Side-chain swaps in an antibody Fv against Stage 0 sporulation protein A homolog

The target was Stage 0 sporulation protein A homolog: MSIRILIVDDATFMRMMIKNIVTKLGYEVVGEAENGKQAAELYSELKPDLVTMDITMPEMDGIEGVKAIKRIDPNAKIVMCSAMGQQSMVMEAIQSGAMDFIVKPFKQDRIAQAIERVMNR

The starting Fv, numbered sequentially along each chain, was: VH: QVQLQQSGPRLVRPSQTLSLTCAISGDSVSSTSATWSWIRQSPSRGLEWLGRTYYRSSWRNDYAVSVKSRITVNPDTSRNQFTLQLNSVTPEDTALYYCARKDGESPYFGFDYWGQGTLVTVSS VL: QSALTQPASVSGSPGQSITISCTGTSSDVRLLIFLTWYQQHPDKAPKVLLYYPGDRASGVSSRFSGSKSGNTASLTISGLQAEDQADYHCSSYLNLHTLVFGGGTKLTVL

A model of the two together, with the target as the first chain:
Amino acid sequence: MSIRILIVDDATFMRMMIKNIVTKLGYEVVGEAENGKQAAELYSELKPDLVTMDITMPEMDGIEGVKAIKRIDPNAKIVMCSAMGQQSMVMEAIQSGAMDFIVKPFKQDRIAQAIERVMNR
Amino acid sequence: QVQLQQSGPRLVRPSQTLSLTCAISGDSVSSTSATWSWIRQSPSRGLEWLGRTYYRSSWRNDYAVSVKSRITVNPDTSRNQFTLQLNSVTPEDTALYYCARKDGESPYFGFDYWGQGTLVTVSS
Amino acid sequence: QSALTQPASVSGSPGQSITISCTGTSSDVRLLIFLTWYQQHPDKAPKVLLYYPGDRASGVSSRFSGSKSGNTASLTISGLQAEDQADYHCSSYLNLHTLVFGGGTKLTVL
Repeated sequence: MSIRILIVDDATFMRMMIKNIVTKLGYEVVGEAENGKQAAELYSELKPDLVTMDITMPEMDGIEGVKAIKRIDPNAKIVMCSAMGQQSMVMEAIQSGAMDFIVKPFKQDRIAQAIERVMNR
Repeated sequence: QVQLQQSGPRLVRPSQTLSLTCAISGDSVSSTSATWSWIRQSPSRGLEWLGRTYYRSSWRNDYAVSVKSRITVNPDTSRNQFTLQLNSVTPEDTALYYCARKDGESPYFGFDYWGQGTLVTVSS
Repeated sequence: QSALTQPASVSGSPGQSITISCTGTSSDVRLLIFLTWYQQHPDKAPKVLLYYPGDRASGVSSRFSGSKSGNTASLTISGLQAEDQADYHCSSYLNLHTLVFGGGTKLTVL
């Protein structure tokens, strides 16, 4: 059974990069969202095993996305995607219920390690 | 390269205020990415984070619960330094005091630069 | 009492591998994802050894590695050398506003 992933980022190119990496790792992408609101809606519909969530997005950012998803499912497994210079936002996302983070630019082994750490909790 | 240079008295009497200064070179105390902390070390308690000051749209402070009623950490932008004031000291405040920086632009969560340390004795 | 517990001391002989633990006193394992290891030699300030998730600071030997399982982070030193004799500290965040250190571990190289 493949791990089912919802990818959330407002940039199409970033979603494509994450999708390519997780697919190479043997995981299934079940959906993509462009903001925290869409992420919460698709979470309810798709019931993914893991969410990758970018922090800075229009309409509803990733921190609010984490809060919205955790209200739906307190056991939701969420990994934040962070740019350099976003330490305080990463900390806030983790305090809101995210379980780990990865830093852009994406590296395959770093993403693999983060998913493994989160899924083995 | 960032350097932190500490100064201040090494002997303080009980009930008085402990005051230390940390001068910064190679960075600005008003950096919008860094935070500036005081940390102390004693044989019985090890390292103990006391508090910090930092600038994010405004000046902010966070203090450890154990000292929150007695501590103040202030920036001094004109001298590019920050200070520790710990009121109403007792012999339990005897420790080696460090100032330290944490860089918020890095993906890493650690104190990357430390002052040289100041041993403060609280004794009558 | 610290939210991070370390053994007071560990010892090993040159060439051996040793492990130093840092255990959260809370079931909230999220505290450990900001965990940092410091090495401190006598009369010197601590310096960063490992950043979360296990990245070595500049100039740190590959003999130092970190891992995490459940509510425990571990620092492993392989090929133990006399210069590794030092105090080792872990630190993390309790919340956005509060940092804590473990009690520290004195490593003796026999």

All structures and binding effects described here were computed, not measured, and may be mistaken.

The first mutant carried lysine in place of light Arg30 and tyrosine in place of light Leu94, and computed binding went down. Lysine still lay against target Ile94, but its hydrogen bond went to the backbone of target Gln95 instead of Ile94. The tyrosine lost leucine's faint contact with Gln95. Neither swap could be blamed alone, and the starting design remained the template.

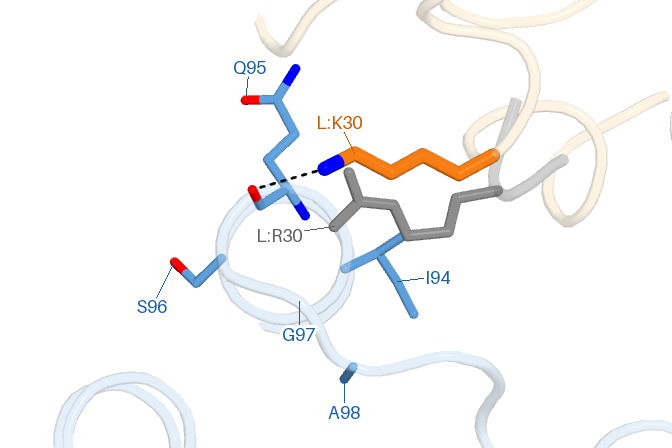
Lysine in place of light Arg30 near target Ile94 and Gln95, with the old side chain gray, the new orange and the target blue. In every panel, a dashed line is a polar contact in that particular model; the text goes by what most predictions agree on, which may be fewer bonds.

Glutamate in place of heavy Pro107, in CDR-H3, was predicted to be tolerated. Proline had touched target Met84 and Val103, whereas glutamate reached only Val103, apparently at little net cost. The template was unchanged.

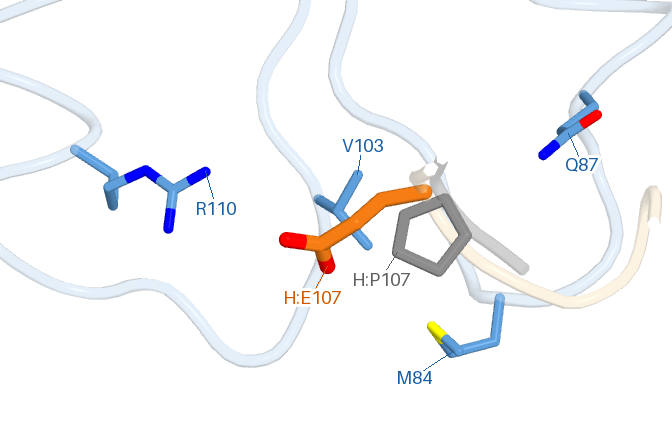
Glutamate in place of heavy Pro107, with target Met84 and Val103.

Tyrosine in place of light Val29, in CDR-L1, raised computed binding. Valine had met only target Arg121. Tyrosine kept that contact, added packing against target Ala98 and Met99, and hydrogen-bonded to the backbone of Gly97 and Ala98. Its long ring and polar tip probably suited a loop beyond valine's reach. This mutant became the template.

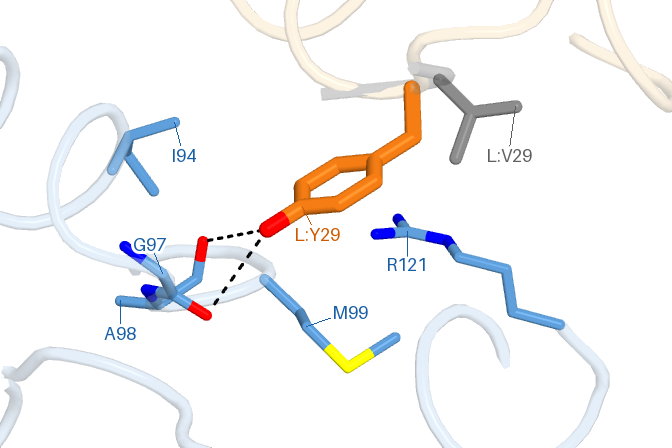
Tyrosine in place of light Val29, with target Gly97, Ala98, Met99 and Arg121.

Phenylalanine in place of heavy Tyr108 was predicted to be severely damaging. The backbone hydrogen bond to target Gln87 survived, and light Lys68 no longer sat near the like charge of target Arg121, so the contacts did not explain why removing a hydroxyl cost so much.

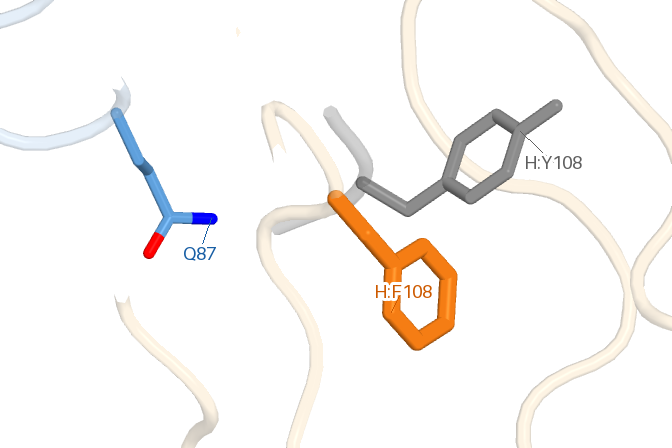
Phenylalanine in place of heavy Tyr108, with target Gln87.

With glutamate in place of heavy Tyr108, computed binding fell sharply. Tyrosine had bonded to target Gln87 through its backbone, but the mutant could not be placed reliably on the target, leaving the cause uncertain.

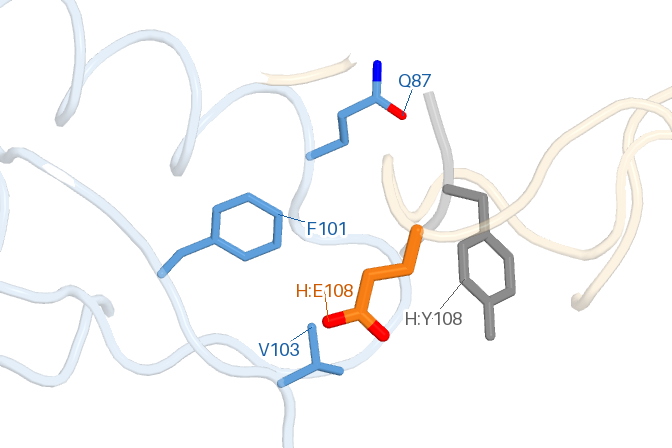
Glutamate in place of heavy Tyr108, with target Gln87, Phe101 and Val103.

Valine in place of light Phe34 was predicted to be damaging. The ring had covered target Val90, Met91, Ile94 and Phe101, while valine reached only Met91 and was presumably too small for this hydrophobic patch. Light Tyr29 also lost both hydrogen bonds and its packing against target Ala98, although light Tyr52 gained packing against target Arg117.

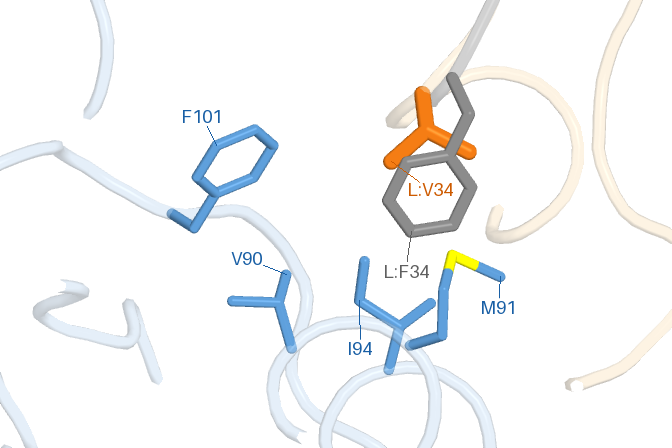
Valine in place of light Phe34, with target Val90, Met91, Ile94 and Phe101.

Histidine in place of heavy Glu105, together with isoleucine in place of light Leu96, sent computed binding far down. Glutamate had made a backbone-to-backbone hydrogen bond with target Gly85; histidine only grazed Met84 and Gly85. In CDR-L3, isoleucine retained target Met91 and Gln95 but lost Glu92. Heavy Lys102 also released target Gln87, while light Ile33 picked up target Asp100. The lost hydrogen bonds were a plausible cause, but the two swaps could not be separated.

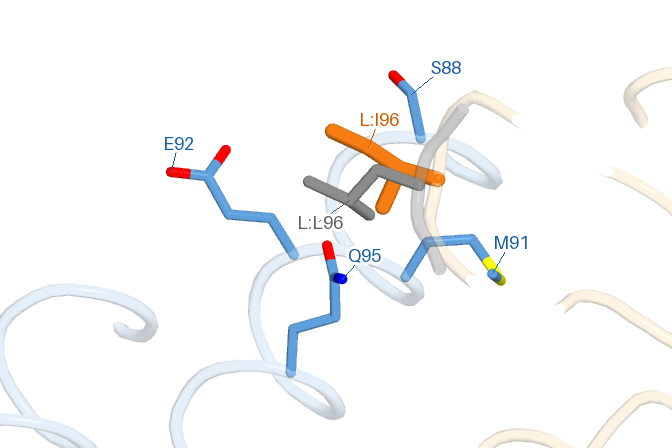
Isoleucine in place of light Leu96, with target Met91, Glu92 and Gln95.

Threonine in place of heavy Ser106 and methionine in place of heavy Pro107 were jointly predicted to be highly damaging. The serine backbone had bonded to target Gln87, and proline had rested on target Met84 and Val103. No dependable arrangement of the complex emerged to show what replaced these contacts.

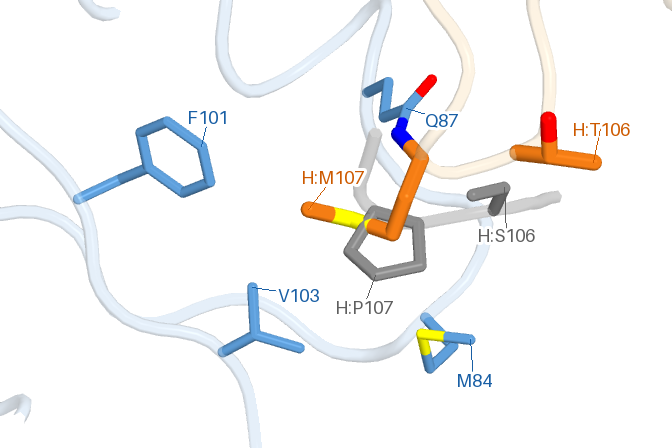
Threonine and methionine in place of heavy Ser106 and Pro107, with target Met84, Gln87 and Val103.

Leucine in place of heavy Phe109 lowered computed binding steeply. Phenylalanine had spanned target Gln87, Val90, Met91 and Phe101, but leucine touched only Gln87, and the hydrogen bonds to that residue from heavy Lys102 and Tyr108 disappeared. The broad ring seemed both to cover the hydrophobic patch and to steady CDR-H3.

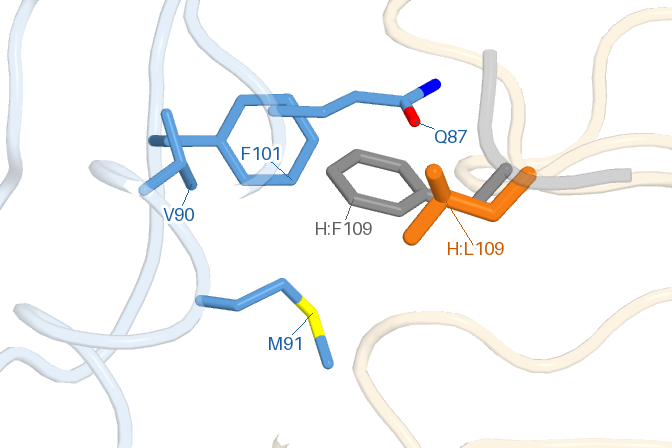
Leucine in place of heavy Phe109, with target Gln87, Val90, Met91 and Phe101.

Proline in place of heavy Gly104 was predicted to be damaging. Glycine had brushed target Gly85 and Gln87, whereas proline made no lasting contact, and heavy Lys102 and Tyr108 again lost their bonds to Gln87. Proline's restricted backbone may have distorted the loop.

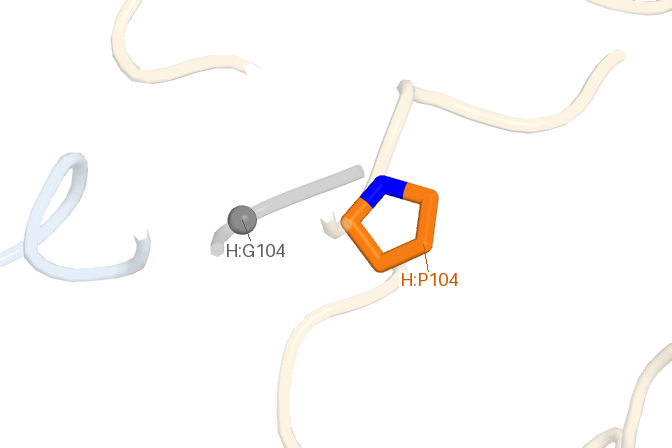
Proline in place of heavy Gly104, with the old binder overlaid on the new pose and no target residue near enough to draw.

With glutamate in place of heavy Gly104 and methionine in place of heavy Pro107, computed binding went up. Glutamate settled against target Gln87, which glycine had only skimmed. Where proline had met target Met84 and Val103, methionine reached Gln86, Gln87, Val90, Phe101 and Val103, as might be expected of a long, flexible, nonpolar side chain. The gain belonged to the pair, and both swaps entered the template.

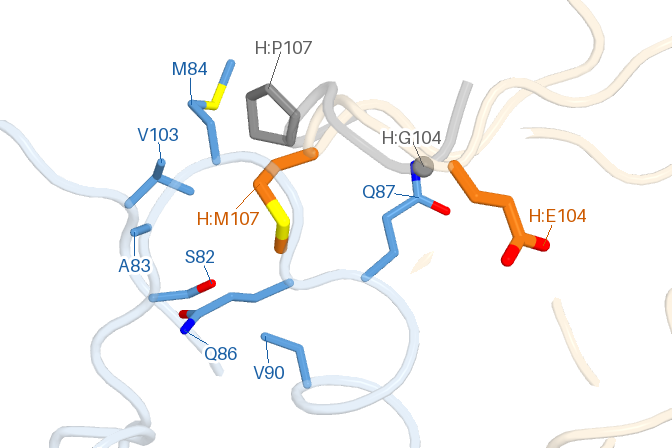
Glutamate and methionine in place of heavy Gly104 and Pro107, with target Gln86, Gln87, Val90 and Val103.

Glutamate in place of heavy Tyr108, tried on this new template, was predicted to be severely damaging. The position lost steady contact with the target, and heavy Lys102, Asp103 and Ser106 also lost their hydrogen bonds to target Gln87, though heavy Glu105 gained packing against target Gly85. Another negative charge may have unsettled an already acidic loop.

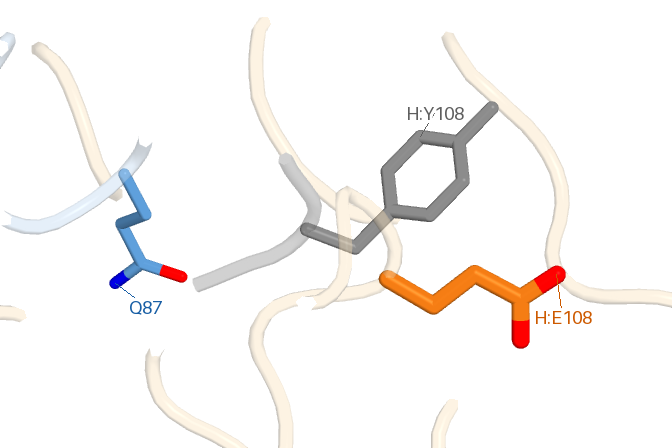
Glutamate in place of heavy Tyr108, with target Gln87.

Arginine in place of heavy Tyr108 left computed binding about level, and the template kept tyrosine. The backbone bond to target Gln87 persisted, as it had with phenylalanine. Arginine and tyrosine both have long side chains that can donate hydrogen bonds, which might have mattered, although the contacts showed no such role.

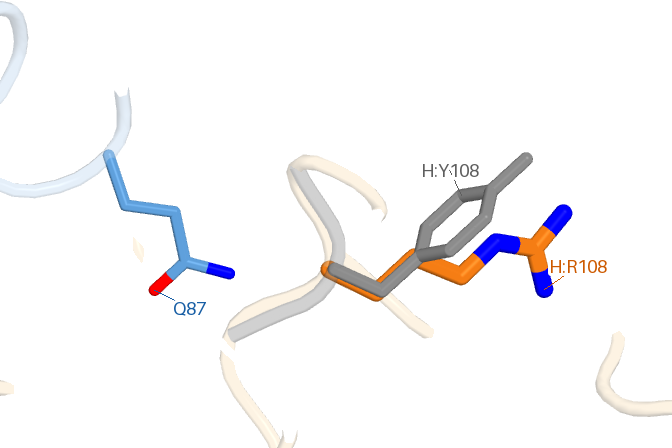
Arginine in place of heavy Tyr108, with target Gln87.

Threonine in place of heavy Phe109 brought a large drop in computed binding. The ring had lain against target Gln87, Met91 and Phe101, and the mutant gave no trustworthy model. As with leucine, a smaller side chain appeared unable to stand in for it.

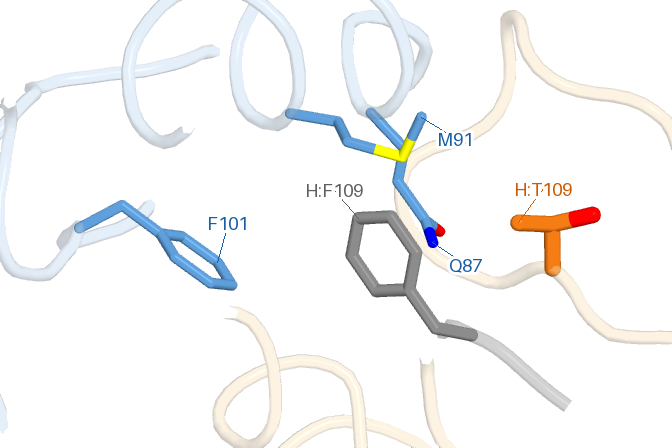
Threonine in place of heavy Phe109, with target Gln87, Met91 and Phe101.

Threonine in place of heavy Ser106 was predicted to be advantageous and joined the template. The backbone bond to target Gln87 was unchanged, so the contacts did not explain the gain; threonine's branch may have stiffened the loop. This mutant differed from the earlier threonine and methionine double mutant only by heavy Glu104, suggesting that the pair depended on that glutamate.

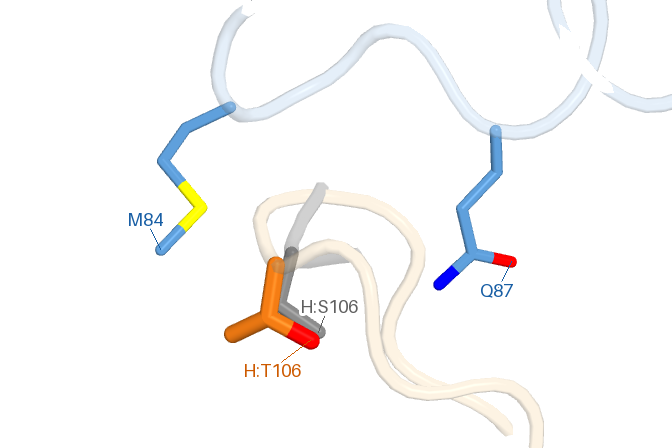
Threonine in place of heavy Ser106, with target Met84 and Gln87.

The best design thus combined light Tyr29 with heavy Glu104, Thr106 and Met107. Its computed binding was far above that of the start, and its interface was modelled with confidence.

Its sequence was: VH: QVQLQQSGPRLVRPSQTLSLTCAISGDSVSSTSATWSWIRQSPSRGLEWLGRTYYRSSWRNDYAVSVKSRITVNPDTSRNQFTLQLNSVTPEDTALYYCARKDEETMYFGFDYWGQGTLVTVSS VL: QSALTQPASVSGSPGQSITISCTGTSSDYRLLIFLTWYQQHPDKAPKVLLYYPGDRASGVSSRFSGSKSGNTASLTISGLQAEDQADYHCSSYLNLHTLVFGGGTKLTVL

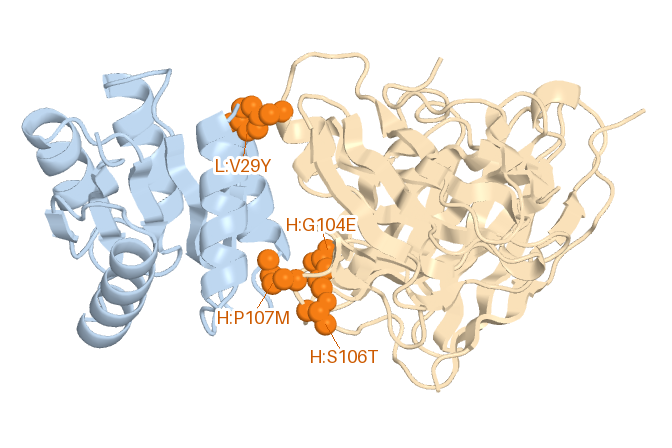
The final complex, with the target pale blue, the binder pale orange and side chains that differ from the start as orange spheres.

Overall, the predictions favored a CDR-H3 that held target Gln87 through heavy Lys102 and the backbones of heavy residues 103, 106 and 108, and target Gly85 through the backbone of heavy Glu105. They favored aromatic rings at heavy 109 and light 34 over the hydrophobic patch around target Met91 and Phe101, and tyrosine at light 29 to reach the target loop from Gly97 to Met99. Threonine at heavy 106 and methionine at heavy 107 were favored together only alongside glutamate at heavy 104, while heavy 108 accepted tyrosine or arginine. The predictions argued against shrinking either phenylalanine, against proline at heavy 104, and against phenylalanine or glutamate at heavy 108.